# Antibody variants against a cold-shock protein

The target is a cold-shock protein: MSERETGTVKWFNEAKGYGFISRESGGDVFVHYSDIQGSGFRTLREGQRVEFSVQQGEKGPKAVDVRALDSSSSESGGAHW

The starting antibody Fv, numbered sequentially along each chain: VH: QVQLQQSGPRLVRPSQTLSLTCAISGDSISKSFKSWSWIRQSPSRGLEWLGRTLLYRVLVNDYAVSVKSRITVNPDTSRNQFTLQLNSVTPEDTALYYCARDPGLKKSFYFDYWGQGTLVTVSS VL: QSALTQPASVSGSPGQSITISCTGTSSDVRGLDEVSWYQQHPDKAPKVLLYDVSKRPSGVSSRFSGSKSGNTASLTISGLQAEDQADYHCSSFASPAIYVFGGGTKLTVL

Predicted complex (target, then binder):
Amino acid sequence: MSERETGTVKWFNEAKGYGFISRESGGDVFVHYSDIQGSGFRTLREGQRVEFSVQQGEKGPKAVDVRALDSSSSESGGAHW
Amino acid sequence: QVQLQQSGPRLVRPSQTLSLTCAISGDSISKSFKSWSWIRQSPSRGLEWLGRTLLYRVLVNDYAVSVKSRITVNPDTSRNQFTLQLNSVTPEDTALYYCARDPGLKKSFYFDYWGQGTLVTVSS
Amino acid sequence: QSALTQPASVSGSPGQSITISCTGTSSDVRGLDEVSWYQQHPDKAPKVLLYDVSKRPSGVSSRFSGSKSGNTASLTISGLQAEDQADYHCSSFASPAIYVFGGGTKLTVL
């Protein structure tokens, strides 16, 4: 059972079905839509806070079992980095 | 300069497997972190995205619902190419097949390079 | 049935501006902020003209511009030229990583 981390979605592109999460420990971790928990339109928004576990892939870490922590943050405008 | 060169048979019988290859020059399937797709075009359905492969962190494959049970897209890093296999074809799979690239790890999405197209006929 | 609707054909005269629409026809279509447009001449592969509604890749003429309003994205071709006669396709996504194309629009330059 992997330990859980929290982080903030750096960006996620729904057409691609993947993006990156900024880890609180530093650095970015890859996330694919199939690793987002939930039903329906499994997606993330830039700036959304998330909880996840990290698996080591062949070319670096990836996020798994990603769950949104703040569902009230629907959109704040995308004027971020 | 990036070029995508397609190859494969032009005639396939019903119930057989359609196999196509897209060879990449001017880019690297293993190191560029782009996403590589197959798209087909027919008079009745227009352009139809079929699926893609991305080799980053792990192998990522995504497929259109309409073909998901029959399709496989595989990278071949040693030959710098990727393939389409579409099982159990019917005449409705007759189409002009394209391979295409999208920017991968960049936020924006679009198909920036396309192969020349391969007309595949599924007929007895 | 395409989830993106385009007119089957449009026409214009050299020097005029024309607009091709791309309308999301169901709740399945998302992300009209990520609409792309492709030009396809007969017997050729499609070529990207615009992405993210209005951004042009390097080498694409500024005569091609894009916008959106509500459920409709638009491609505008200004200063119409004979070589603009082609098919035009819009695209977006219906669910994460699942792409859809419009039915295409044949542009005739009269």

However plausible they seem, all structures and binding effects here are computed, not measured.

## Heavy L105V and light S95W

Problem: Heavy L105 rests on target F20, and light S95 grazes target E14 and F41. What is the call on heavy L105V with light S95W: keep, cut, or indifferent?

Solution: Cut; predicted binding worsens, so the start remains the working design. No reliable pose emerges to explain why.

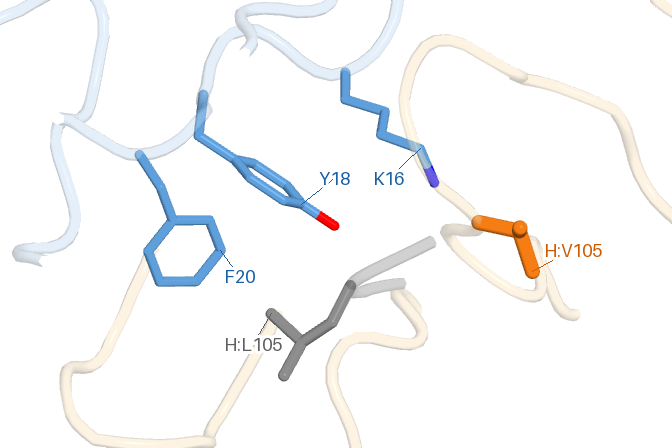
Heavy L105V is overlaid on the earlier pose, with the old side chain gray, the new one orange, and target K16, Y18 and F20 blue. Dashes in these pictures mark polar contacts in a single prediction; the description keeps to bonds found in a majority of the models.

## Heavy R52T and light R30V

Problem: Heavy R52 hydrogen-bonds to the target's K16 backbone and touches its Y18, while light R30 meets target F41. Would heavy R52T with light R30V be a gain or a loss?

Solution: A predicted loss. The new contacts are uncertain, but shorter side chains may not reach the arginines' partners.

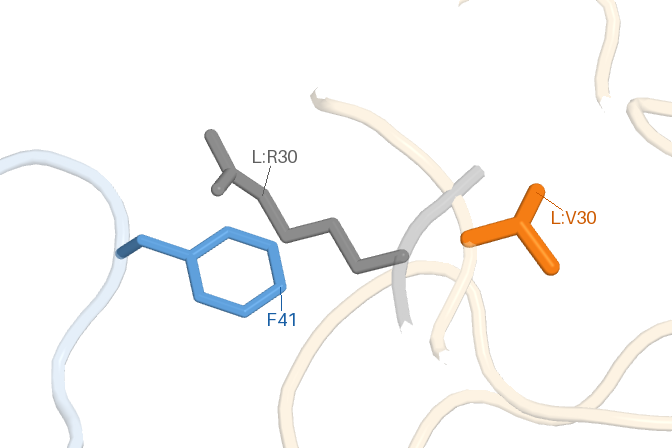
Light R30V is overlaid on the earlier pose beside target F41.

## Heavy F33L/L105G

Problem: Heavy F33 has no steady target contact, and heavy L105 touches target F20. Does F33L/L105G improve or worsen binding?

Solution: It improves predicted binding and becomes the working design. Heavy L33 settles against target W11, Y18 and F20, with a backbone hydrogen bond to Y18. The heavy G105 backbone bonds to target K16 and Y18. Leucine plausibly suits this aromatic patch while glycine makes room, though neither change is tested alone.

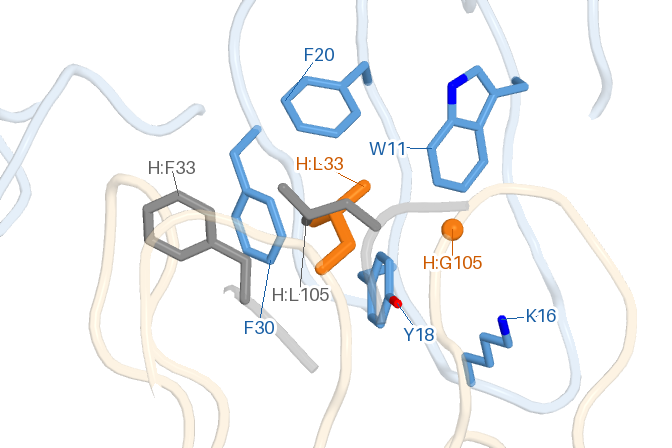
Heavy F33L/L105G appears with target W11, K16, Y18, F20 and F30.

## Light P96I/A97G

Problem: Light P96 lies against target Y33 and F41. Light A97 also touches Y33 and shares a backbone hydrogen bond with target A15. Is P96I/A97G one to keep, cut, or shrug at?

Solution: Cut; modelled binding worsens. Light I96 adds target G17, while light G97 keeps the bond but loses Y33. Giving up proline and introducing glycine may loosen the loop.

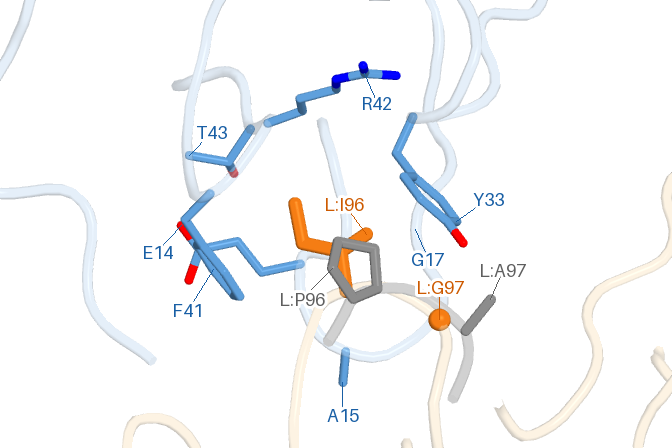
Light P96I/A97G is shown near target A15, G17, Y33 and F41.

## Heavy R52K

Problem: Heavy R52 hydrogen-bonds to the backbone of target K16. Would R52K be a gain or a loss?

Solution: A computed loss. Lysine keeps the bond and the charge, but heavy R57 leaves target F20 and light R30 loses a salt bridge to target E14. Arginine's broad, flat tip may position the interface in a way charge alone cannot.

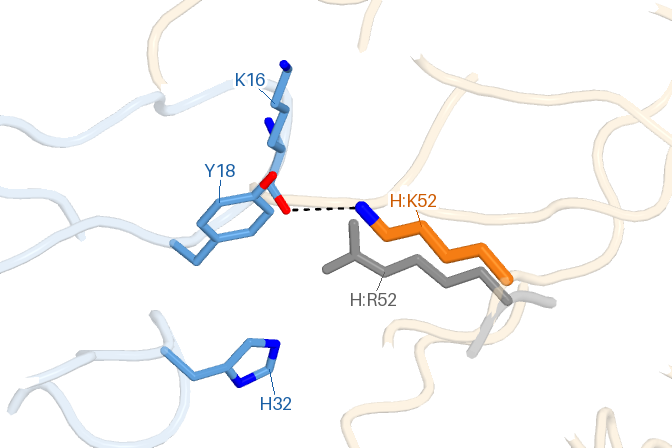
Heavy R52K appears with target K16, Y18 and H32.

## Heavy L33V/V60N

Problem: Heavy L33 contacts target W11, Y18 and F20, and heavy V60 contacts target F30 and H32. Can you tell whether L33V/V60N improves or worsens binding?

Solution: It greatly worsens predicted binding, leaving no dependable pose. Shortening one side chain and making the other polar may weaken both aromatic contact sites.

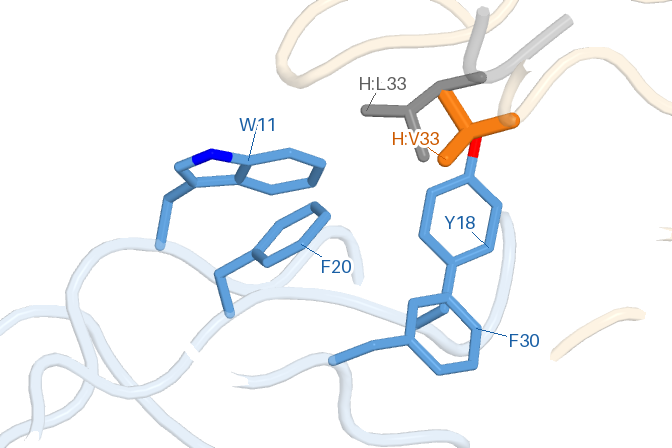
Heavy L33V is shown with target W11, Y18, F20 and F30.

## Heavy S35P

Problem: Heavy S35, in CDR-H1, makes no consistent target contact. Make a call on S35P: keep, cut, or indifferent?

Solution: Keep; predicted binding improves, and the change joins the working design. Heavy P35 meets target Y18, and heavy L54 gains target F30, although heavy L33 and Y56 leave target F20. Proline probably offers the tyrosine a nonpolar surface and may steady the loop.

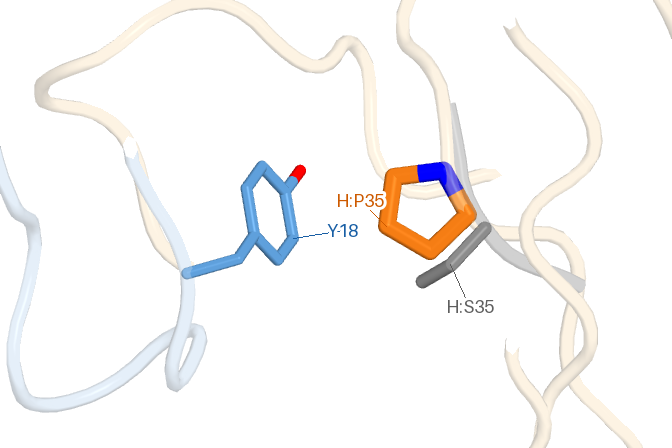
Heavy S35P appears beside target Y18.

## Heavy R52L and light I98P

Problem: Heavy R52 engages the target's K16 backbone and Y18, while light I98 has no steady partner there. Would heavy R52L with light I98P be a gain or a loss?

Solution: A large predicted loss, with no trustworthy pose. Leucine's side chain cannot hydrogen-bond, and proline could distort CDR-L3; either might be responsible.

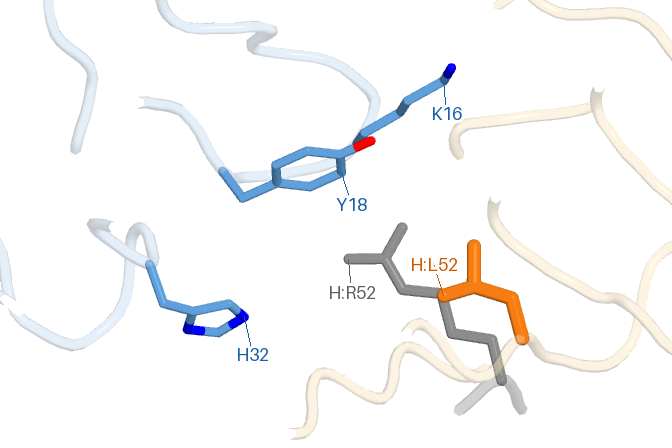
Heavy R52L is shown with target K16, Y18 and H32.

## Heavy R52Y and light P96M

Problem: Heavy R52 contacts target K16 and Y18, and light P96 leans on target Y33. Does heavy R52Y with light P96M improve or worsen binding?

Solution: It sharply worsens modelled binding. The pose is unresolved, but a rigid tyrosine may fit poorly where arginine reaches the target backbone.

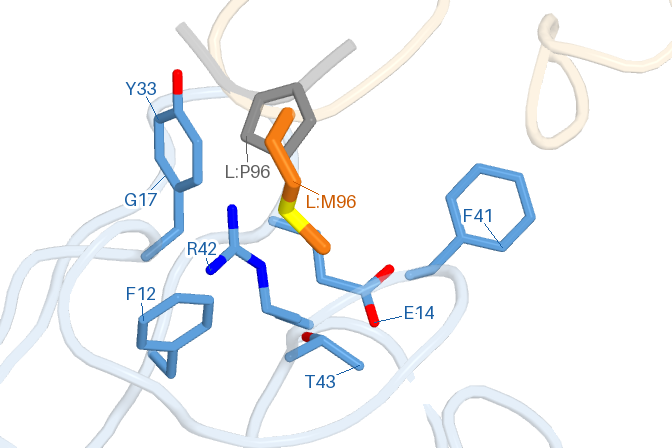
Light P96M appears among target residues including F12, Y33 and F41.

## Heavy R52D/F109Y

Problem: Heavy R52 bonds to the target's K16 backbone beside Y18, and heavy F109 covers target A15. What about R52D/F109Y: keep, cut, or indifferent?

Solution: Cut; expected binding is far worse, and no pose is convincing. Short, negative aspartate is probably a poor substitute for a long hydrogen-bond donor, though tyrosine's added hydroxyl could also contribute.

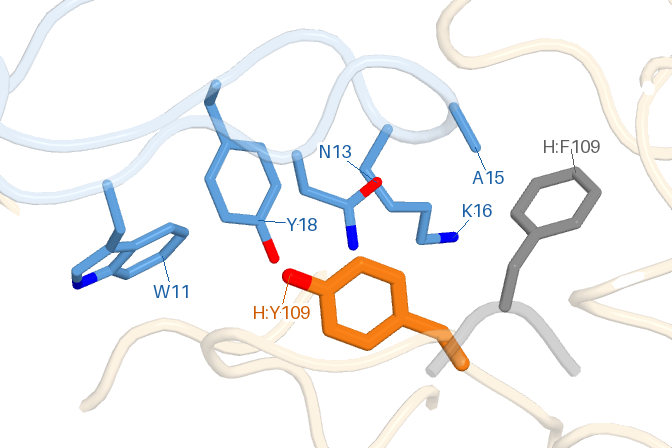
Heavy F109Y is shown with target W11, N13, A15, K16 and Y18.

## Heavy G104E and light E34L

Problem: Heavy G104 brushes target K16, and light E34 skims target N13 and A15. Would heavy G104E with light E34L be a gain or a loss?

Solution: A predicted gain, carried into the working design. Heavy E104 holds no steady contact and light L34 only grazes A15, so their own contacts explain little. The benefit may be indirect: heavy L33 regains target F20, and the backbones of heavy P103 and S108 bond to target K16 and N13, respectively.

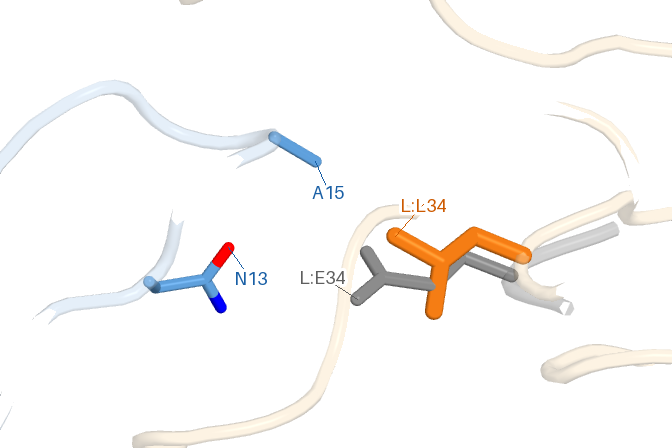
Light E34L appears with target N13 and A15.

## Heavy K106R/K107Q

Problem: Heavy K106 lies on target W11 and bonds through its backbone to target N13, which heavy K107 just reaches. Does K106R/K107Q improve or worsen binding?

Solution: Neither; the prediction looks neutral, and the working design stands. Heavy R106 keeps both contacts, though it sits near the like charge of target K10, and heavy Q107 stays marginal. Either long side chain seems able to cover W11.

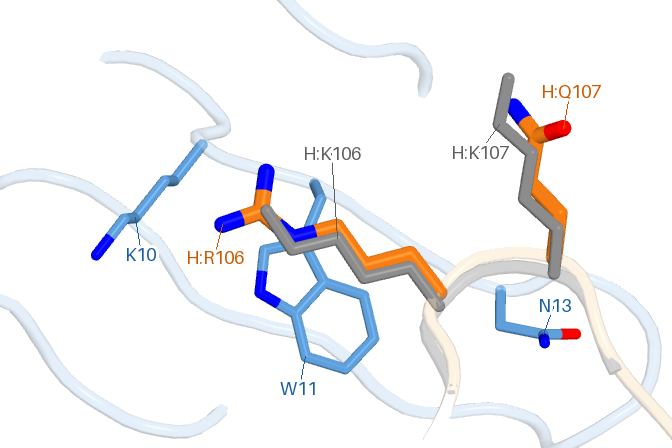
Heavy K106R/K107Q is shown with target K10, W11 and N13.

## Heavy V60H

Problem: Heavy V60, in CDR-H2, sits against target F30 and H32. Your call on V60H: keep, cut, or indifferent?

Solution: Cut; computed binding falls steeply. Histidine touches the same residues, but heavy R52, L54 and L55 lose packing on target Y18, F30 and K59, respectively, even as heavy Y56 gains contacts. The larger, more polar ring probably unsettles the loop's fit.

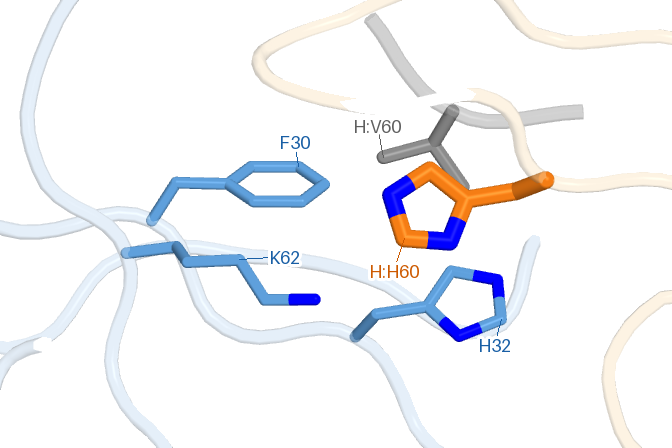
Heavy V60H appears with target F30, H32 and K62.

## Heavy S108R and light S95V

Problem: The heavy S108 backbone bonds to target N13, and light S95 lightly touches target A15 and F41. Would heavy S108R with light S95V be a gain or a loss?

Solution: A large modelled loss. Heavy R108 adds a backbone bond to target K16, and light V95 remains peripheral. These contacts do not explain the drop.

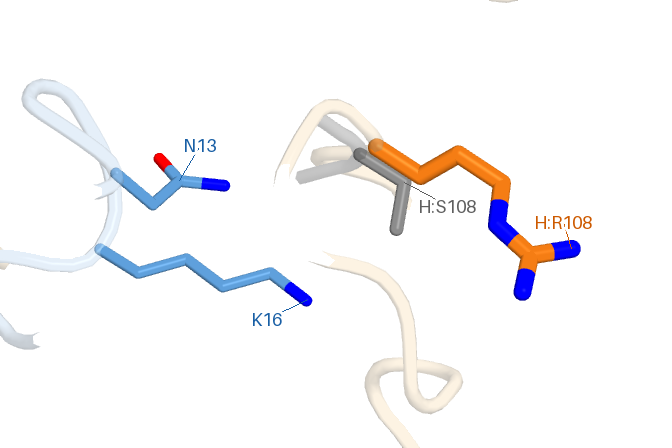
Heavy S108R is shown with target N13 and K16.

## Heavy K107F and light P96M

Problem: Heavy K107 grazes target N13, and light P96 rests on target Y33 and F41. Does heavy K107F with light P96M improve or worsen binding?

Solution: It worsens predicted binding. Heavy F107 still hardly meets N13, while light M96 spreads onto target F12, E14, G17, R42 and T43. Proline's rigidity may be worth more than wider contact, though the phenylalanine could share the blame.

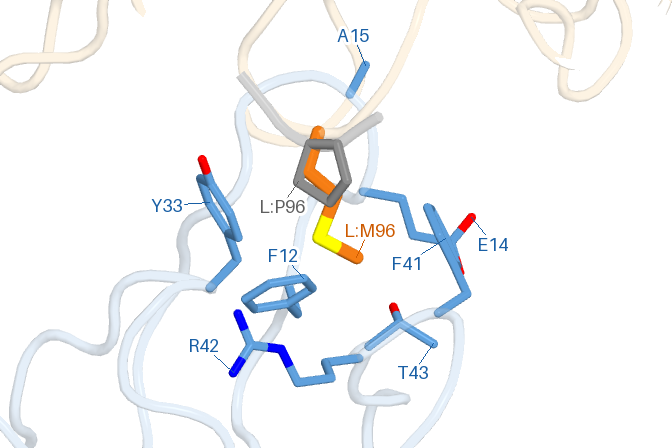
Light P96M appears with target F12, E14, A15, Y33, F41, R42 and T43.

## The resulting design

The best design carries heavy F33L/S35P/G104E/L105G and light E34L. It is predicted to bind far better than the start, with moderate confidence in its modelled interface.

Its sequence: VH: QVQLQQSGPRLVRPSQTLSLTCAISGDSISKSLKPWSWIRQSPSRGLEWLGRTLLYRVLVNDYAVSVKSRITVNPDTSRNQFTLQLNSVTPEDTALYYCARDPEGKKSFYFDYWGQGTLVTVSS VL: QSALTQPASVSGSPGQSITISCTGTSSDVRGLDLVSWYQQHPDKAPKVLLYDVSKRPSGVSSRFSGSKSGNTASLTISGLQAEDQADYHCSSFASPAIYVFGGGTKLTVL

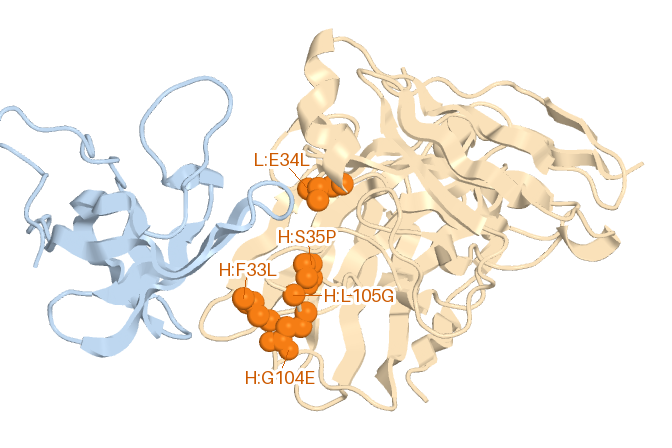
The final complex shows the target in pale blue, the binder in pale orange, and side chains that differ from the start as orange spheres.

## What this target wants

The predictions favor compact nonpolar side chains against the target's aromatics: heavy L33 on W11, Y18 and F20, heavy P35 on Y18, heavy V60 on F30 and H32, and light P96 on Y33 and F41.

Around target K16 and N13, they favor arginine at heavy 52 and retain a salt bridge from heavy D102, alongside CDR-H3 backbone hydrogen bonds. Either lysine or arginine appears acceptable at heavy 106, against target W11.

They argue against replacing heavy R52, even with lysine, and against polar residues at heavy 60. On the weaker evidence of paired changes, they also discourage replacing light P96 or enlarging light S95 or heavy S108. Extra contacts alone do not ensure better predicted binding.